# Fitting a minibinder to Peptidase P60

Let's begin with a tryptophan. It sits on a loop of our target, Peptidase P60 from Alphaproteobacteria, offering a broad ring for packing and a nitrogen for hydrogen bonding.

Here is the target: MSGDGEDDRQGARVVAAARAWIGTPYRHQGGRKGVGCDCLGLVRGVWVEIMGREAESPGTYAPDWAERAGTDRLIEAARRHCGAAVPIGEARPGDILLFRWREGMAAKHAGILTGPDRFIHAYEAAGVIESPLVPAWRRRIAAVHRFPCPPAGGQISTGFESEA

And here is the starting minibinder: MSRSEDEELDRMLREYFGVEIDLSDLEEDEKAALRAGGRELAARFSKSEIRRAVRRLPPEDAVLHIIAIYEIDPELMDRYIKSLRR

Structure prediction before any mutation:
């Protein structure tokens, strides 16, 4: 089975996990399915479900965010945990979408792609919903990142799958 | 889009929504959707109800809410505004 097939299955698992959050009320800085979350809390909650671990601890962040210096905490965190950005034209269901209002601003909204023109996100007016990826949102995609998946047929660190 | 249409949109945003943004950050189709969605919300809800609904949002997010909700489901904004009537 090819690595593309494993990426599709991982994407499908992410979509299914994200859909289970639909209907979660919006709560600023929340991250609990069915109880309350914001856009970041949704993505981090799905991350825990898929990866089995926290992406990173909020308590380890410095008190000063570096947004104004061209540093983008959301995009940097996504790169640290997911690796290199996916080209926007190659986004697939299950990918993380990060949105910025305009060039020069930090990304401040996030969601999970579920189809060619649909994504799930947490929105103040609606809680967690699946929305059309209308042109206003699409133009503002700043980065796309993919949940990592294990290599097909095993792990490099296992003796079963490792070759020196 | 004419300059007078931009001025009317800016006035609607400031007076009804309590939102100020740089309209040069919007494409023409986004302005059209914002104008239509804003007029529809203003016809159905009071100024105070609308402002309460958007006051916790950055101005940019409020604008994207109006555009997206108008294009997706105007009833989402209705439910949100009604949920704040306590």
């Amino acid at each position: 089975m090819s690595g593309d097939g494993e990426d599709d299955r991982q994407g499908a698992r992410v979509v299914a996990a994200a859909r289970a959050w639909i209907g979660t009320p919006y709560r600023h800085q929340g991250g609990r399915k069915g109880v309350g979350c914001d856009c970041l809390g949704l993505v981090r909650g799905v991350w825990v479900e898929i990866m089995g671990r926290e992406a990173e601890s909020p308590g380890t962040y410095a008190p000063d965010w570096a947004e104004r210096a061209g540093t983008d905490r959301l995009i940097e965190a996504a790169r640290r945990h997911c690796g290199a950005a996916v080209p926007i034209g190659e986004a697939r269901p299950g990918d993380i979408l990060l949105f910025r209002w305009r060039e020069g601003m930090a990304a401040k909204h996030a969601g999970i792609l579920t189809g060619p023109d649909r994504f799930i996100h947490a929105y103040e007016a609606a809680g967690v919903i699946e929305s059309p990826l209308v042109p206003a949102w699409r133009r503002r995609i700043a980065a796309v990142h993919r949940f990592p998946c294990p290599p097909a047929g095993g792990q490099i660190s296992t003796g079963f799958e490792s070759e020196a | 889009m004419s300059r007078s249409e931009d001025e009317e949109l800016d006035r609607m945003l400031r007076e009804y929504f309590g939102v100020e943004i740089d309209l040069s950050d919007l494409e023409e189709d986004e302005k059209a959707a914002l104008r239509a969605g804003g007029r529809e919300l203003a016809a159905r809800f009071s100024k105070s109800e609308i402002r309460r609904a958007v006051r916790r949002l950055p101005p940019e997010d409020a604008v994207l809410h109006i555009i997206a909700i108008y294009e997706i489901d105007p009833e989402l904004m209705d439910r949100y505004i009604k949920s704040l009537r306590r």

Every structure and binding outcome we discuss is computed; nothing has been measured.

The binder has 86 residues, so any number above 100 belongs to the target. Our tryptophan is Trp101, and the site also includes Tyr123, Val134, Trp137 and the positively charged Arg102, Arg139 and Arg140. A script picks the replacements, and each variant is compared with its parent, the best design so far.

## Variant 1

We change glutamate 30 to aspartate, arginine 35 to leucine and tyrosine 80 to tryptophan. On helix 2, Glu30 touches Ala136 and forms salt bridges with Arg139 and Arg140, while Arg35 has no lasting target contact. Tyr80, on helix 5, rests against Glu124 and Ala125.

Of the two designs, the better predicted binder is the parent. The variant cannot be placed reliably on the target. A shorter acid may struggle to reach the arginines, but any of the replacements could be responsible.

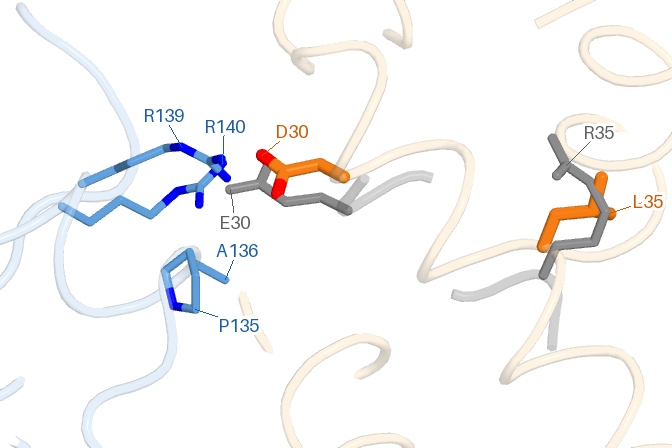
Glutamate 30 to aspartate and arginine 35 to leucine, overlaid on the parent's pose, with old side chains gray, new ones orange, and target residues, including Arg139 and Arg140, blue. In every panel, a dashed line is a polar contact in that particular model; the text counts only contacts that most of the models share.

## Variant 2

Now take aspartate 25 to tryptophan, leucine 64 to aspartate and histidine 65 to methionine. Asp25, in a loop, hydrogen-bonds with Trp101 and Arg140 and pairs with Arg102. On helix 4, Leu64 lies against Trp101, Trp137 and Arg140, and His65 hydrogen-bonds to Tyr123.

This variant is predicted to bind far more loosely, with no dependable pose. Plausibly, losing a salt bridge and pushing a charge between aromatic rings are both costly.

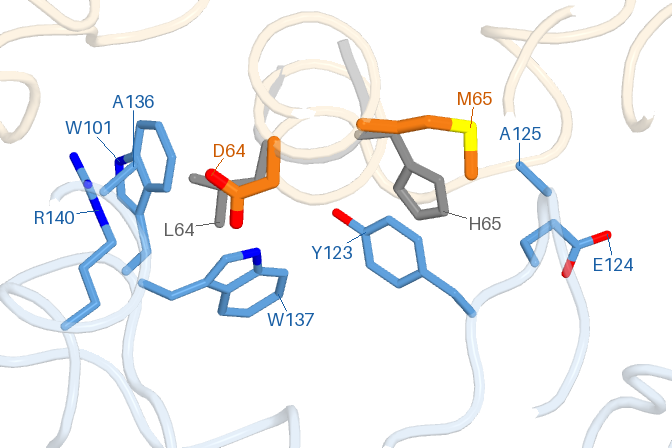
Leucine 64 to aspartate and histidine 65 to methionine, overlaid on the parent's pose near target Trp101, Tyr123 and Trp137.

## Variant 3

Here we change isoleucine 21 to valine and leucine 26 to valine. Both are loop residues: Ile21 grazes Trp101, and Leu26 packs against it.

The prediction is impaired binding. The pose is uncertain, so we can only suspect that the shorter side chains cover the ring less well.

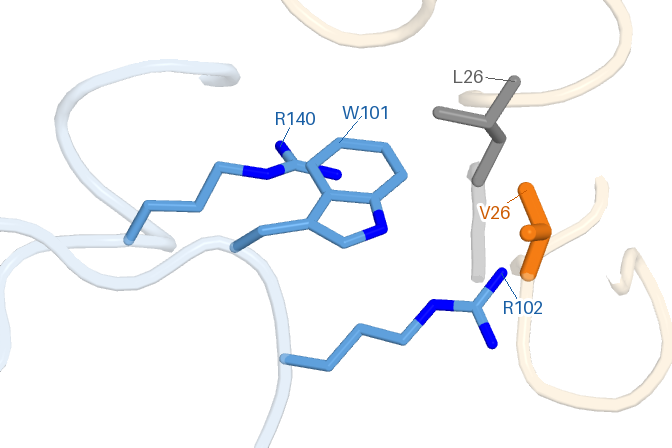
Leucine 26 to valine, with target Trp101, Arg102 and Arg140.

## Variant 4

Next come glutamate 27 to valine, glutamate 30 to arginine and leucine 76 to tyrosine. Glu27 leans on Arg139 from a loop, Glu30 bridges Arg139 and Arg140, and Leu76, on helix 5, brushes Ala125, Ala126 and Ile129.

Together they weaken predicted affinity sharply. No trustworthy pose emerges, but an arginine facing the target's arginines would probably turn attraction into repulsion.

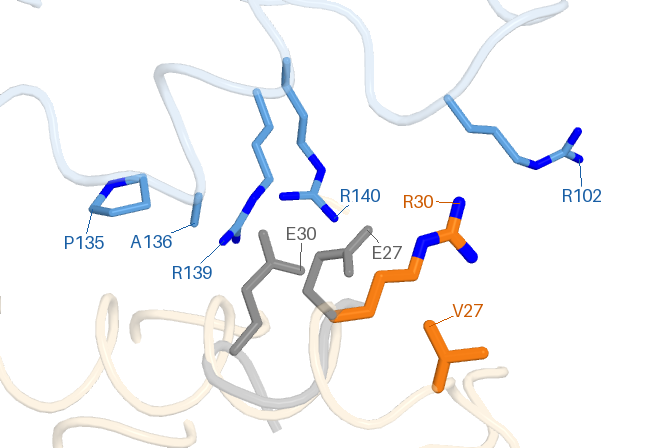
Glutamate 30 to arginine and glutamate 27 to valine, overlaid on the parent's pose near target Arg139 and Arg140.

## Variant 5

This time we change only glutamate 30 to aspartate, shortening the partner of Arg139 and Arg140 by one carbon.

With this replacement, the binder is expected to bind worse, and its placement is again unreliable. Since the charge is unchanged, reach seems to matter. This alone might account for variant 1.

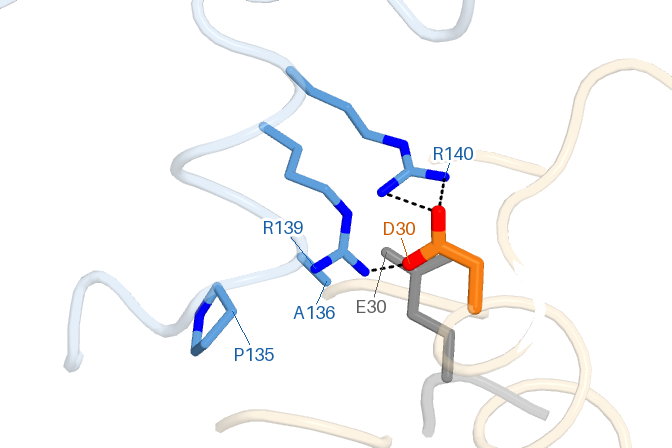
Glutamate 30 to aspartate, with target Ala136, Arg139 and Arg140.

## Variant 6

Now we lengthen an acid, changing aspartate 25 to glutamate where the loop meets Trp101, Arg102 and Arg140.

Neither design is the clearly better predicted binder, so the parent stays. Glu25 keeps the hydrogen bond to Trp101 and the salt bridge with Arg102. It loses the backbone hydrogen bond with Arg140 but adds packing against Arg102, perhaps an even trade.

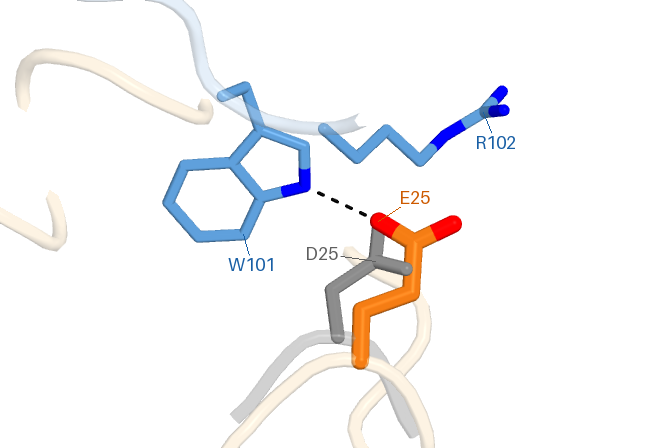
Aspartate 25 to glutamate, with target Trp101 and Arg102.

## Variant 7

We pair glutamate 71 to glutamine with tyrosine 80 to tryptophan. Glu71, on helix 4, touches Val134, and Tyr80 touches Glu124 and Ala125.

This variant is predicted to bind more tightly, and both replacements carry forward. Gln71 still meets Val134 and adds a hydrogen bond to the backbone of Ala136, while Trp80 rests on Ala125. A neutral amide may suit this nonpolar patch better than an acid, though we cannot divide the credit.

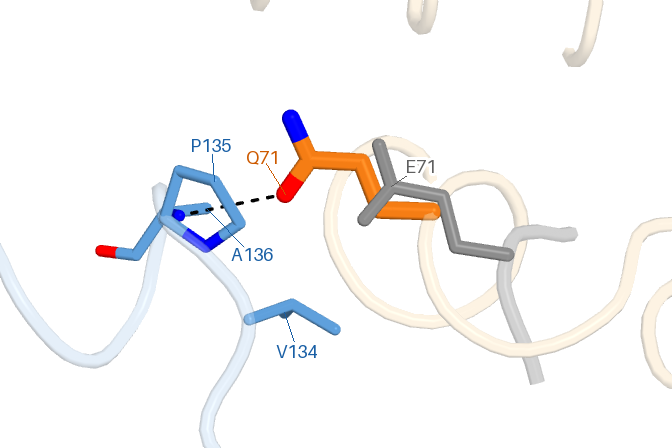
Glutamate 71 to glutamine, with target Val134, Pro135 and Ala136.

## Variant 8

On the new parent, we change histidine 65 to alanine, glutamine 71 to serine and arginine 85 to leucine. His65 now simply packs against Tyr123, Gln71 holds Val134 and Ala136, and Arg85, on helix 5, has no regular target partner.

The computed result is impaired binding. Ala65 and Ser71 still touch Tyr123 and Val134 respectively, and Leu85 stays unengaged. The bond to Ala136 disappears, probably because serine is too short, and that may contribute.

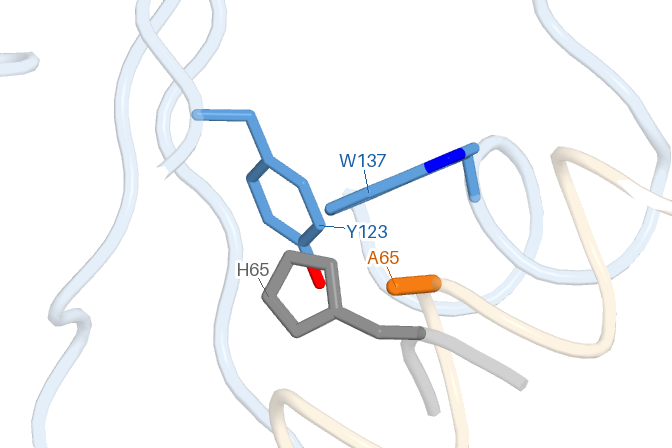
Histidine 65 to alanine, with target Tyr123 and Trp137.

## Variant 9

Consider arginine 56 to lysine with glutamine 71 to tyrosine. Arg56, on helix 3, forms a salt bridge with Glu124, and Gln71 bonds to the Ala136 backbone.

The pair weakens predicted affinity. Lys56 only skims Glu124, and Tyr71 lies against Val134 and Pro135 without the hydrogen bond. Extra packing apparently fails to repay the lost polar interactions.

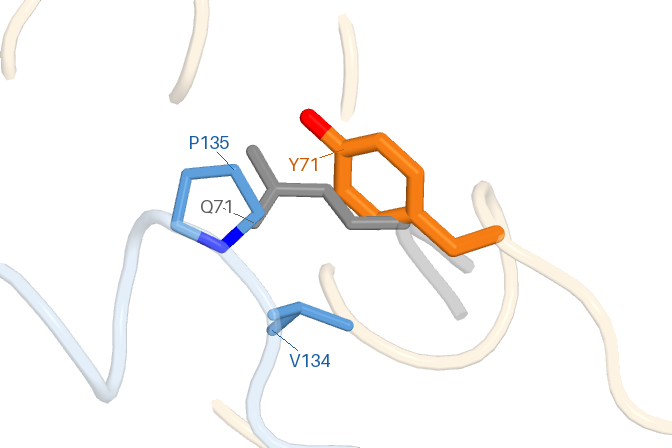
Glutamine 71 to tyrosine near target Val134 and Pro135, with the parent overlaid on the variant's pose.

## Variant 10

We change aspartate 6 to glutamate and glutamine 71 to arginine. Asp6, on helix 1, makes no persistent target contact, while Gln71 meets Val134 and Ala136.

With these replacements, the binder is expected to bind much worse. There is no reliable pose to inspect, but a long, charged side chain at that nonpolar patch is the likelier cause.

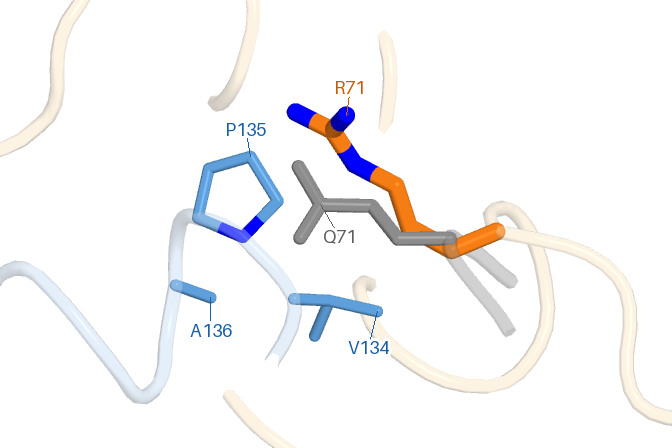
Glutamine 71 to arginine, overlaid on the parent's pose near target Val134, Pro135 and Ala136.

## Variant 11

Both replacements here are on helix 4: glutamate 60 to tyrosine and glutamine 71 to serine. Glu60 sits against Trp101, and Gln71 against Val134 and Ala136.

Of the two designs, the parent is by far the better predicted binder. Tyr60 meets Arg102 instead of Trp101, and Ile21 and Asp25 also let go of that tryptophan. Ser71 merely grazes Pro132 and Val134. Disturbing two parts of the interface may explain the size of the drop.

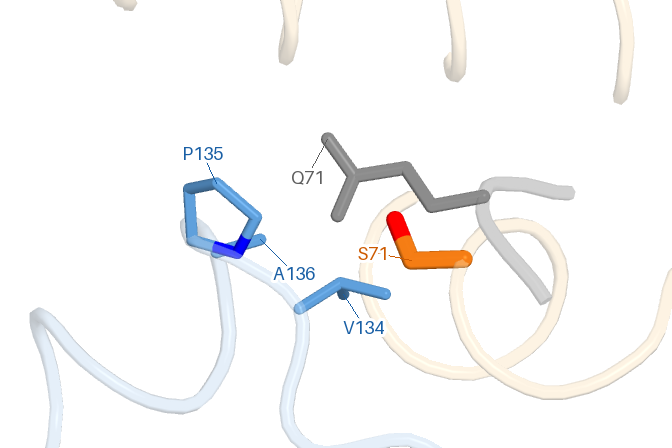
Glutamine 71 to serine, with target Val134, Pro135 and Ala136.

## Variant 12

Next are histidine 65 to leucine and leucine 84 to tyrosine. His65 touches Tyr123, while Leu84, on helix 5, has no consistent target contact.

This variant is predicted to bind more loosely. Yet Leu65 still meets Tyr123, the binder's Asp61 joins it there, and Tyr84 brushes Ala125. The contacts don't explain the loss.

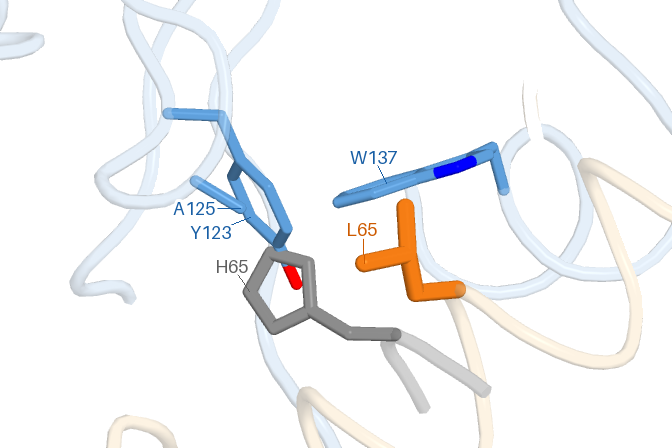
Histidine 65 to leucine, with target Tyr123, Ala125 and Trp137.

## Variant 13

We change glutamate 30 to valine, putting a nonpolar side chain in place of the acid that meets Ala136, Arg139 and Arg140.

The prediction is impaired binding. Val30 keeps only Ala136. Glu27 takes over the salt bridges, but Ile21 and Asp25 lose Trp101. Glu30 may therefore help keep the neighboring loop in position.

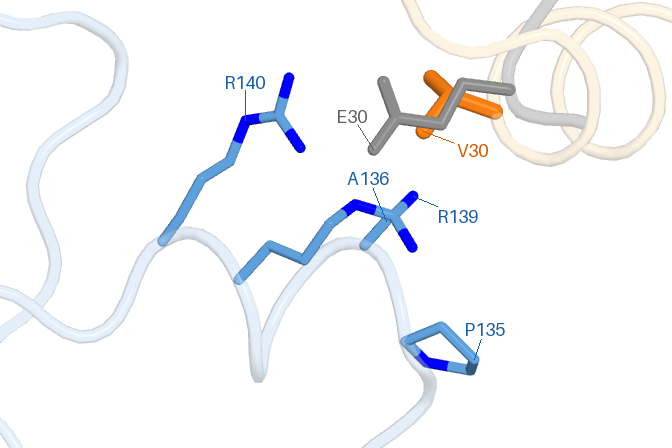
Glutamate 30 to valine, with target Ala136, Arg139 and Arg140.

## Variant 14

Now take isoleucine 72 to alanine, isoleucine 81 to phenylalanine and serine 83 to alanine. Ile72, on helix 4, contacts Pro132 and Val134. On helix 5, Ser83 touches Ala125, and Ile81 has no stable target contact.

The set improves predicted affinity, and this variant becomes the parent. Ala72 keeps Pro132, Ala83 just reaches Ala125, and Phe81 stays off the interface. Elsewhere, Gln71 gains Pro135 and Trp80 gains Tyr123, while Leu64 loses Trp101. Less bulk at position 72 might let the helices settle differently, but no replacement is tested alone.

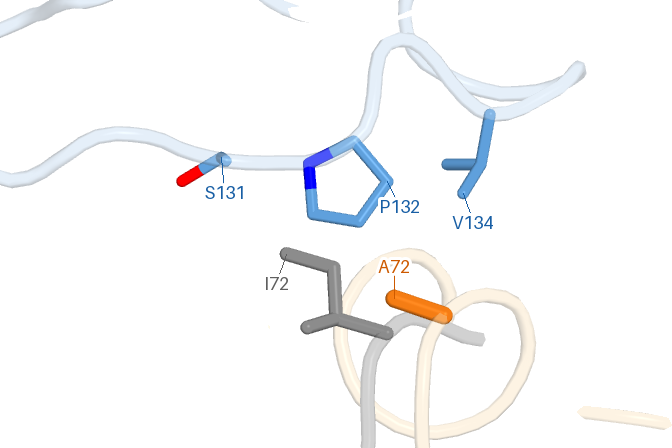
Isoleucine 72 to alanine, with target Ser131, Pro132 and Val134.

## Variant 15

We change leucine 76 to alanine, on helix 5. In this parent, Leu76 makes no sustained contact with the target.

With this replacement, the binder is expected to bind better, and we keep it. Ala76 has no steady partner either, but Ile69 now meets Tyr123, and Trp80 hydrogen-bonds to the backbone of Glu124. The effect looks indirect, perhaps a shift in how helices 4 and 5 pack.

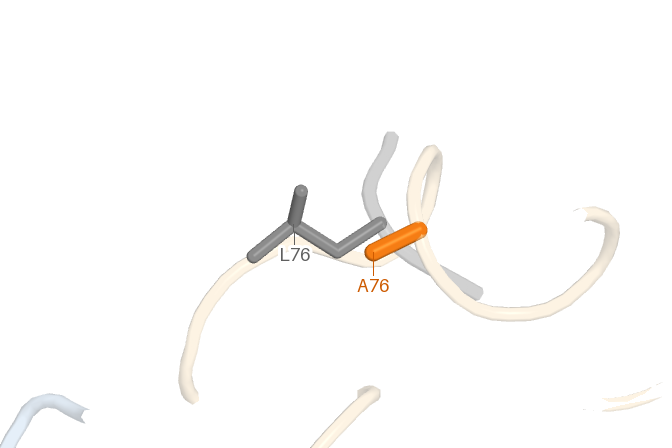
Leucine 76 to alanine, with no target residue near enough to draw.

## What the target asks of a binder

Variant 15 is the best design overall, predicted to bind far better than the start, with a confidently modelled interface. It carries Gln71, Ala72, Ala76, Trp80, Phe81 and Ala83.

Its sequence is: MSRSEDEELDRMLREYFGVEIDLSDLEEDEKAALRAGGRELAARFSKSEIRRAVRRLPPEDAVLHIIAIYQADPEAMDRWFKALRR

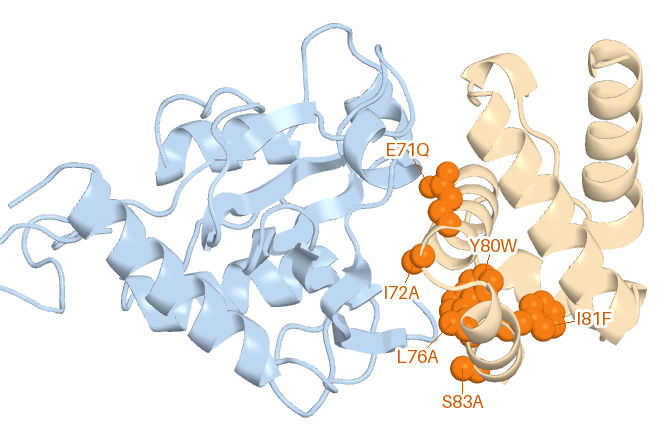
The final complex, with the target pale blue, the binder pale orange, and side chains that differ from the start as orange spheres.

So what do the predictions favor? Around the target's Trp101, they favor sizeable nonpolar side chains, namely Ile21, Leu26 and Leu64, alongside Glu60. Either acid serves at position 25, linking Trp101 and Arg102. Facing Arg139 and Arg140, position 30 does best with glutamate, apparently for both charge and reach.

Along Pro132 to Ala136, they favor glutamine at 71, bonded to the backbone, beside a small residue at 72. Near Tyr123, they favor His65, Ile69 and Trp80, helped indirectly by alanine at 76.

They discourage shortening, neutralizing or reversing the acid at 30. With less certainty, because these replacements come in groups, they also discourage trimming the loop around Trp101, aromatics at 25 or 60, an acid at 64, replacing His65, and serine, tyrosine or arginine at 71.